# Reshaping a nanobody against a bacterial nuclease

The target was a bacterial nuclease: MDGDTFWLNGVKIRIADIDTPEISEPRCDYEYQLGMRATYRLVELLNDGPFELTTIGSRDEDQYGRKLRVVTRGGRSLGDQLVSEGLARTWTGRREPWC

The starting binder was a nanobody: QVQLVESGGGLVQAGGSLRLSCAASGRTSSTYEMAWFRRAPGKEREFVAAIKWSDDSTYYTDSVKGRFTISRDHAKNTVSLQMNSLRPEDTAVYYCAAYDPRARDPSGKFSWGQGTRVTVSA

The predicted pose of the binder on its target:
Amino acid sequence: MDGDTFWLNGVKIRIADIDTPEISEPRCDYEYQLGMRATYRLVELLNDGPFELTTIGSRDEDQYGRKLRVVTRGGRSLGDQLVSEGLARTWTGRREPWC
Amino acid sequence: QVQLVESGGGLVQAGGSLRLSCAASGRTSSTYEMAWFRRAPGKEREFVAAIKWSDDSTYYTDSVKGRFTISRDHAKNTVSLQMNSLRPEDTAVYYCAAYDPRARDPSGKFSWGQGTRVTVSA
Repeated sequence: MDGDTFWLNGVKIRIADIDTPEISEPRCDYEYQLGMRATYRLVELLNDGPFELTTIGSRDEDQYGRKLRVVTRGGRSLGDQLVSEGLARTWTGRREPWC
Repeated sequence: QVQLVESGGGLVQAGGSLRLSCAASGRTSSTYEMAWFRRAPGKEREFVAAIKWSDDSTYYTDSVKGRFTISRDHAKNTVSLQMNSLRPEDTAVYYCAAYDPRARDPSGKFSWGQGTRVTVSA
């Protein structure tokens, strides 16, 4: 788990509109520390109240079996909130390096 | 459920040192990764340092690298933060955190202590 994945009712969710730094195998201290901040913030946002999951395009799952969803509250993306705080990047179709 | 109690905070002049300690107690079914976060007045809580459970690898935010050292005593179930060459910008409430990488429920991902205040005077 990191800043762009979480579990809901036994299902692993990938937040499809963003990318966050890796915690488990970081390439540098910057990637680890930013990833921890992003994970902490995602936990806060998810715990603040109810949220909705919507699909993006026609894809339901990625190649790893994670459900691809945009997480919203009141019509606003929680992923975009992380991006606005400098803790994530808008997903571009590929992983970009953090260091 | 893990309980965390920080100690070692206080008032120190710039250039000085403090050693923070975090005692973990209570029931746990897994080994937690331990970290320090801090909150400066009027700011959000920010990551300071962490020590990984598996191999004791350490990670630091850039502003403390070379000045702070995190360490862990498995026998005493404590984690420490040695803070050297302190600056006024290090003034904050410092929080010990236990991070469970295996927790599935977001509400169980982090456990927090009450915090210990560090004030660095010019």

Residues are numbered sequentially along each chain, not by an antibody scheme. All structures and changes in binding were computed rather than measured.

The site centered on a helical stretch of the target containing Y32, M36, Y40 and V43. The nanobody's framework lay against it, CDR2 reached the neighboring loop at target S24 and P26, and CDR3 extended toward target M1 and W7. Each trial modified the best design so far, called the incumbent.

## CDR2 and CDR3 along the helical face

With T58Y+Y59W+Y99N swapped in, the nanobody was predicted to bind far more weakly than the starting design. Binder Y59 had rested against target P26, D29 and Y32, and binder Y99 against target M36. Enlarging one ring and removing the other may have spoiled both fits, but the variant could not be placed reliably.

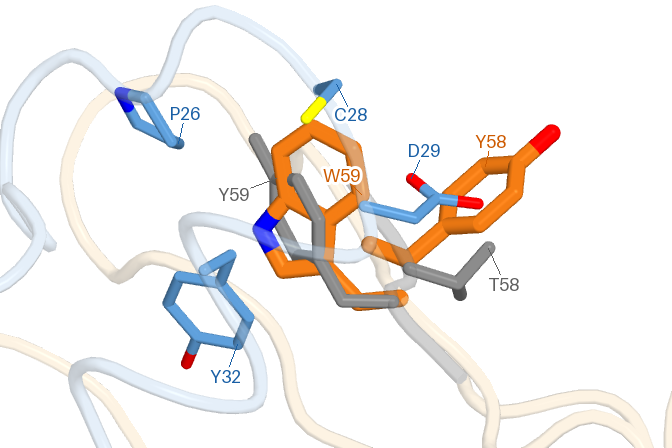
Y59W and T58Y beside target P26, D29 and Y32, with old side chains gray, new ones orange and target residues blue. Here and below, any dashes link polar atoms that lie close in one sampled model; only those that persist from model to model count as bonds in the text.

R104W+P106H+K109I left predicted affinity about the same and was not kept. Binder W104 retained target W7 and added G10, while I109 preserved the lysine's contacts. Binder H106 traded target V43 for M1 and a hydrogen bond to target N47. Extra contacts did not guarantee a gain.

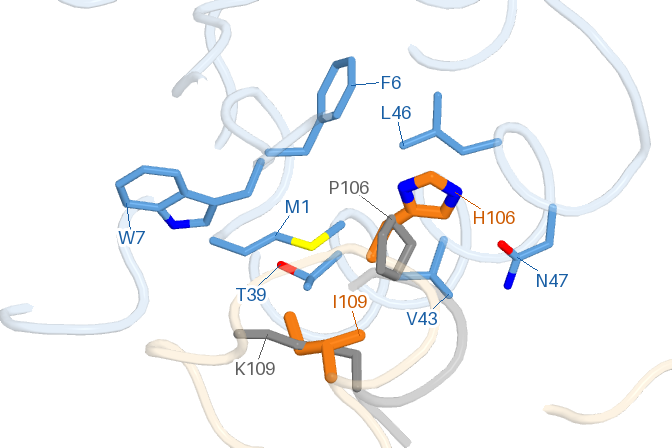
P106H and K109I near target M1, V43, L46 and N47.

Modeling suggested that Y59N+Y99R+F110D greatly loosened binding. Binder F110 had nestled among target M36, T39, Y40 and V43, where burying a carboxylate would probably be costly. With three aromatic rings removed together and no dependable structure, the cause remained open.

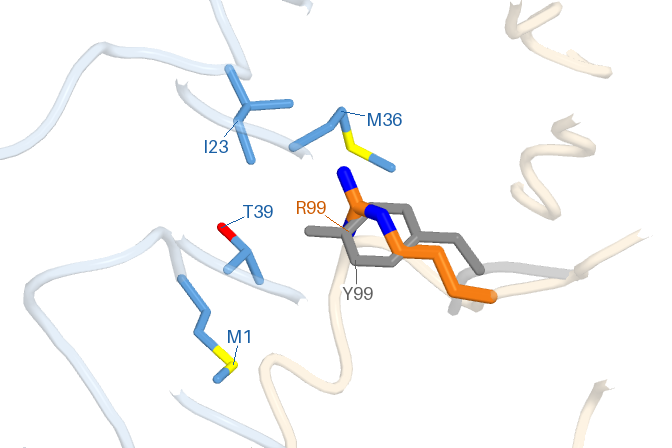
Y99R near target M1, I23 and M36, with the variant overlaid on the earlier design's pose.

A103D+F110Y was worth a look because it sharply impaired predicted binding. Binder A103 had only grazed target M1, whereas F110 occupied a largely nonpolar patch. Either the new charge or the added hydroxyl could have been responsible, and the variant's position was uncertain.

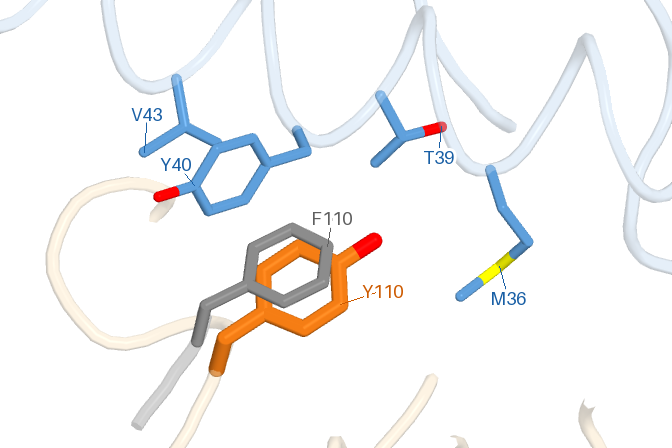
F110Y among target M36, T39, Y40 and V43.

When E33M+Y59L+P106F+F110I was assessed, its predicted binding fell far below the incumbent's. No trustworthy arrangement emerged. Aliphatic replacements for binder Y59 and F110 may have covered the helix poorly, and losing binder P106, which had touched target V43 and L46, may have altered the loop's shape.

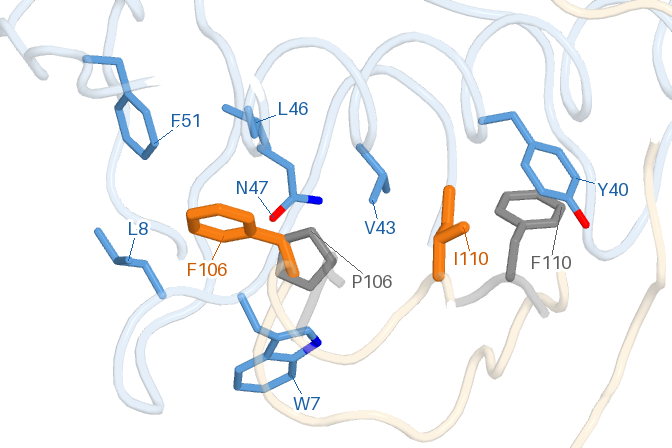
P106F and F110I near target Y40, V43 and L46.

Against the incumbent, E33A+Y99R+K109I tied on predicted affinity and was set aside. Binder R99 kept target M36, reached I23 and hydrogen-bonded to the target's M1 backbone, so a long polar side chain could fit here. Binder I109 again matched the lysine's contacts, although F110 lost touch with target V43.

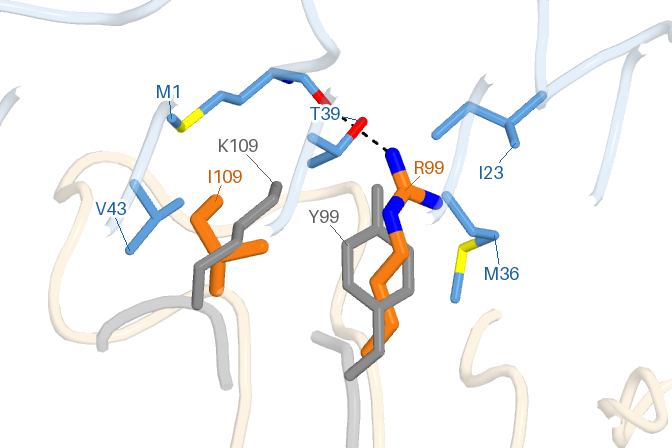
Y99R and K109I near target M1, I23, M36 and V43.

Swapping in Y59R+R104L+K109L+F110L gave a weaker predicted binder. All four original residues had touched the target, including binder R104 on target W7. Leucine kept position 110 hydrophobic but perhaps lacked the ring's breadth; the complex was too uncertain to tell.

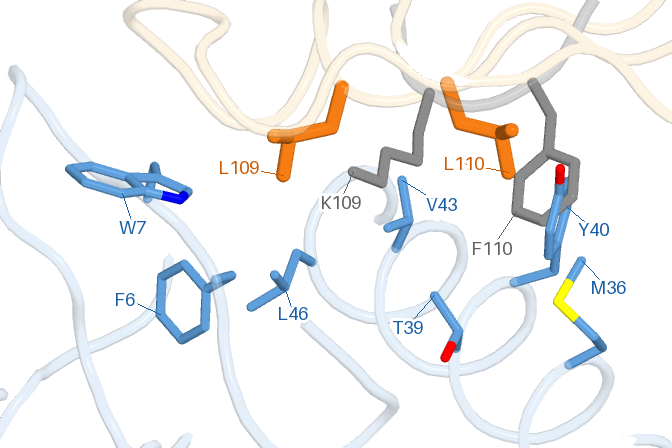
F110L and K109L near target M36, Y40 and V43.

K52H+R104F+S107I+F110Y severely compromised predicted affinity and yielded no reliable placement. Binder K52 had hydrogen-bonded to the backbone of target S24, which a shorter histidine might not reach. F110Y had now appeared in two large losses, though never alone.

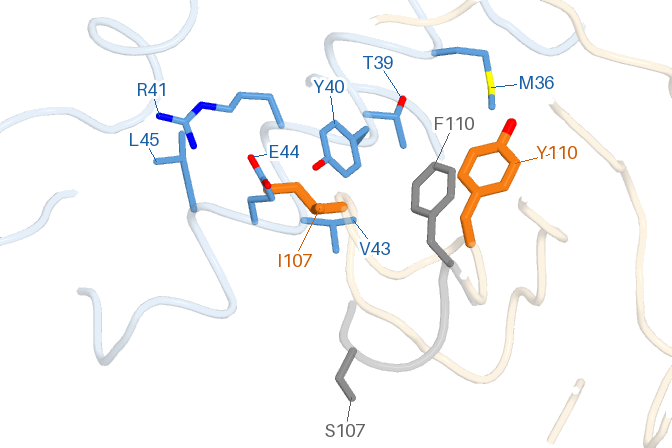
F110Y and S107I near target Y40, V43 and E44, with the variant overlaid on the earlier design's pose.

## CDR1 and the rim of the interface

The modeled complex suggested that Y32D+D105N tightened binding, and this variant became the incumbent. Binder position 32 made no steady contact before or after, and N105 only brushed target W7, where aspartate had made no lasting contact. These contacts did not explain the gain.

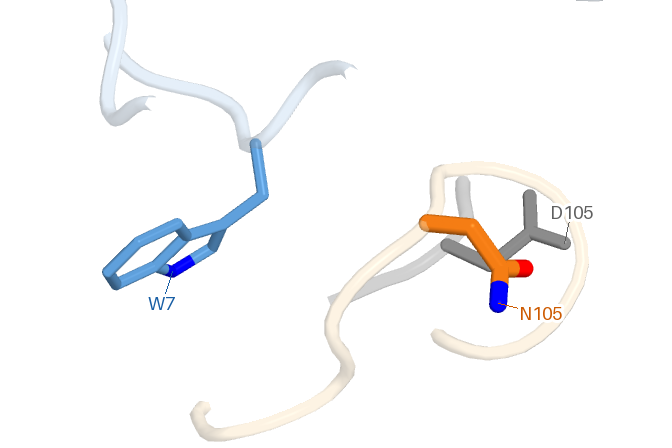
D105N beside target W7.

E33A+N105E+K109M deserved attention because it greatly improved predicted binding, and all three substitutions were carried forward. Binder A33 gave up a hydrogen bond to target Y32, E105 merely skimmed target W7 and N9, and M109 kept target V43 but lost T39. Elsewhere, binder D62 gained a hydrogen bond to target Q33 and binder P106 met target F6. Removing charges at 33 and 109 may have lowered the cost of shedding water, but no substitution was isolated.

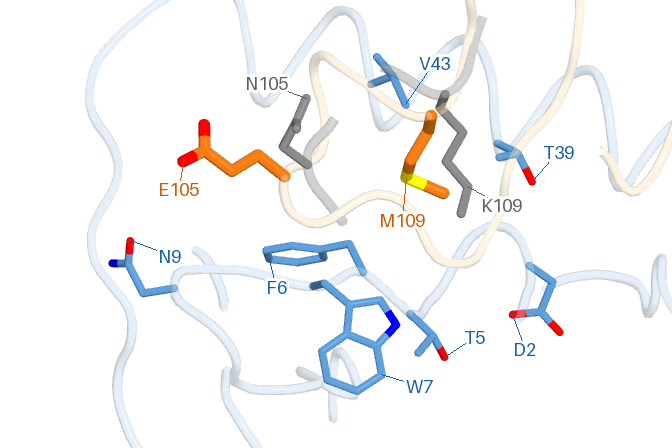
K109M and N105E near target W7, N9, T39 and V43.

On assessment, A50K+Y59F+Y99F+R102S was predicted to underperform the new incumbent badly. Small binder A50 had sat against target Y32, where lysine might be crowded, and both tyrosines lost their hydroxyls. Without a credible structure, these possibilities could not be separated.

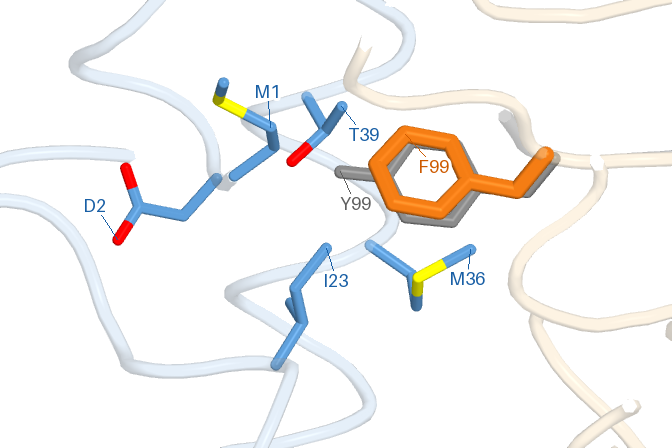
Y99F near target M1, I23, M36 and T39.

Against the incumbent, S30G+S54R+E105N+M109N won on predicted affinity and took its place. Binder N105 hydrogen-bonded to the backbone and side chain of target N9, as suits an amide that can both donate and accept. Binder N109 touched target M1 as well as V43, while positions 30 and 54 still lacked steady contacts. New hydrogen bonds also joined binder K52 to the target's I23 backbone, and the binder's P101 backbone to target W7. This wider network plausibly contributed.

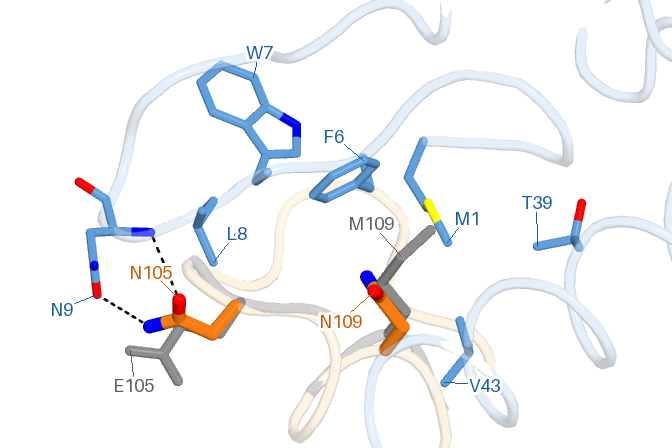
M109N and E105N near target M1, N9 and V43.

## The target loops flanking the helix

Introducing T31I+Y99R+N105Y+N109G produced a far weaker predicted binder. Binder R99 kept the tyrosine's hydrogen bond to the target's M1 backbone but no longer packed against M1 or T39, and binder G109 lost steady contact altogether. Binder Y105 found target L8, L46, N47 and F51 at the expense of the bonds to target N9. Since Y99R had been tolerated earlier, the other substitutions or the changed background probably mattered.

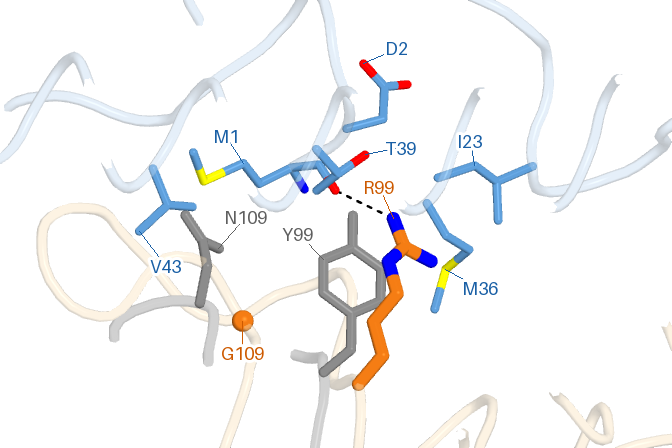
Y99R and N109G near target M1, M36, T39 and V43.

Y59R+R104G reduced predicted affinity. Binder R59 formed a salt bridge with target D29 but left P26, and binder K52 lost its bonds to the target's I23 and S24 backbone. Binder G104 preserved backbone pairing with target N9 and G10 but lacked the arginine's side-chain contacts. The new charge pair apparently could not offset these losses.

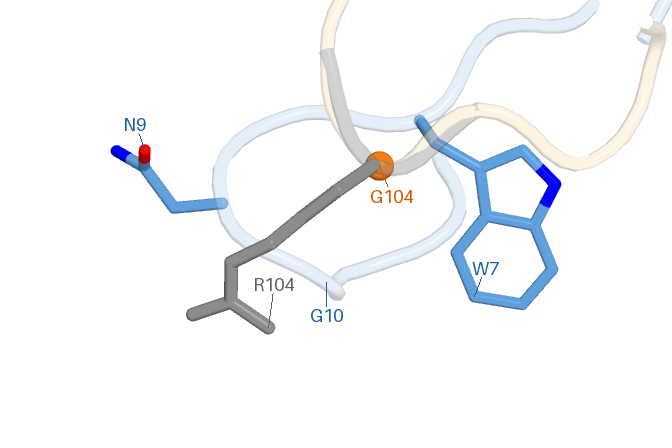
R104G beside target W7, N9 and G10.

In the model, Y99I+N109L loosened binding substantially. Binder L109 still touched target M1 and V43, but I99 retained only target M36, lacking the tyrosine's reach and hydroxyl. Binder R104 and N105 also lost some hydrogen bonds to target N9 and G10. The contacts pointed toward position 99, without isolating it.

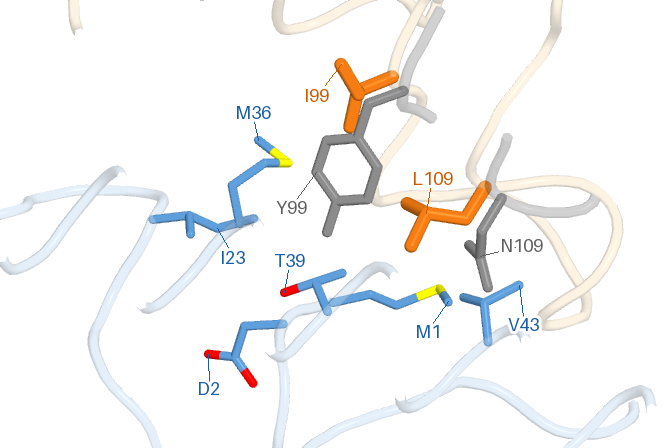
Y99I and N109L near target M1, I23, M36 and V43.

A50V+P101F+P106H+S107N merited a look because it strongly impaired predicted binding. Binder V50 stayed on target Y32, and H106 added contacts, including a hydrogen bond to target N47. However, the binder's backbone at 101 and 107 lost its bonds to target W7 and N47, respectively. Replacing two prolines may have unsettled CDR3, although P106H had earlier been part of a tie.

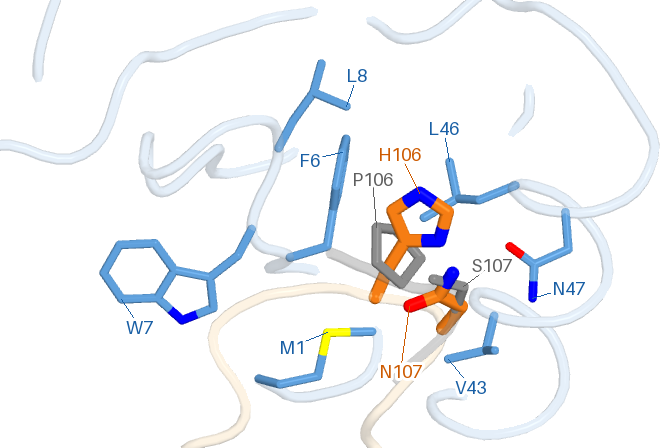
P106H and S107N near target F6, L46 and N47.

When evaluated, A33L+Y59R+P106N trailed the incumbent by a wide margin in predicted binding. Binder A33 and Y59 had both bordered target Y32, and binder P106 had leaned on target L46. Crowding or lost nonpolar contact was conceivable, but the variant could not be positioned with confidence.

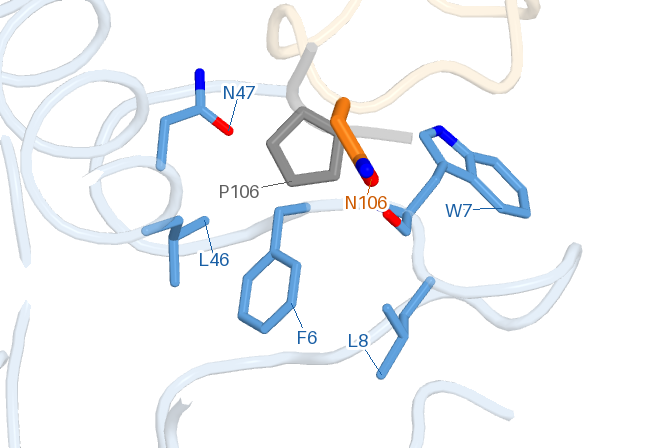
P106N near target F6, L46 and N47.

Against the incumbent, G30S+K52R+D100N+N109G lost heavily on predicted affinity. Binder R52 kept the bond to the target's S24 backbone but not to I23, and binder G109 again abandoned target M1 and V43. Positions 30 and 100 made no steady contacts, though indirect effects were possible. Binder Y99 lost some packing and P101 lost its bond to target W7, suggesting a broader shift in CDR3.

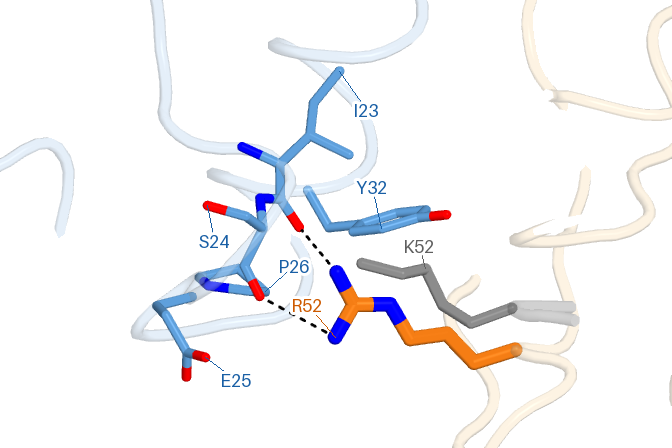
K52R near target I23, S24 and Y32.

## The whole interface

The best design carried S30G+Y32D+E33A+S54R+D105N+K109N. Its interface was modeled with confidence, and it was predicted to bind far better than the start.

Its sequence was: QVQLVESGGGLVQAGGSLRLSCAASGRTSGTDAMAWFRRAPGKEREFVAAIKWRDDSTYYTDSVKGRFTISRDHAKNTVSLQMNSLRPEDTAVYYCAAYDPRARNPSGNFSWGQGTRVTVSA

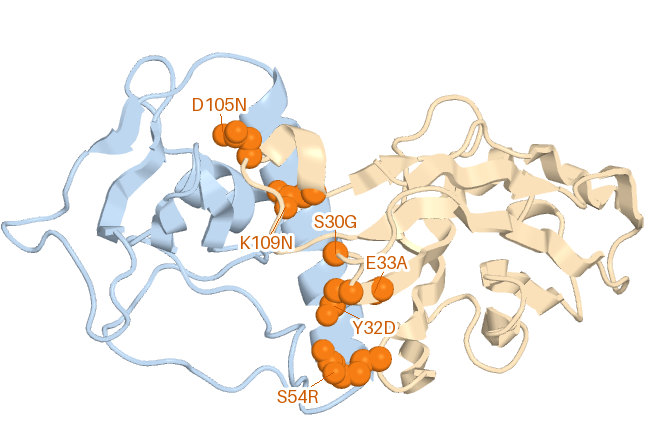
The whole final complex, with the target pale blue, the binder pale orange and side chains that differ from the start as orange spheres.

The predictions favored aromatic cover for the helical face: binder F37 and W112 on target Y40, binder F47 and Y59 around target Y32, and binder F110 between target M36 and V43. Tyrosine suited binder position 99, combining packing with a hydrogen bond to the target's M1 backbone, although arginine was tolerated in one background.

Around that core, they favored small alanines at binder 33 and 50, lysine at 52 to reach the target's I23 and S24 backbone, and binder R104 and N105 to hydrogen-bond with the loop at target N9. The best design also kept prolines at 101 and 106, and a neutral side chain at 109 long enough to touch target V43.

The predictions disfavored every variant that replaced binder Y59 or F110, put glycine at 109, or broke the bond between the binder's P101 backbone and target W7. Because substitutions always came in groups, these preferences were inferred from combinations rather than established one residue at a time.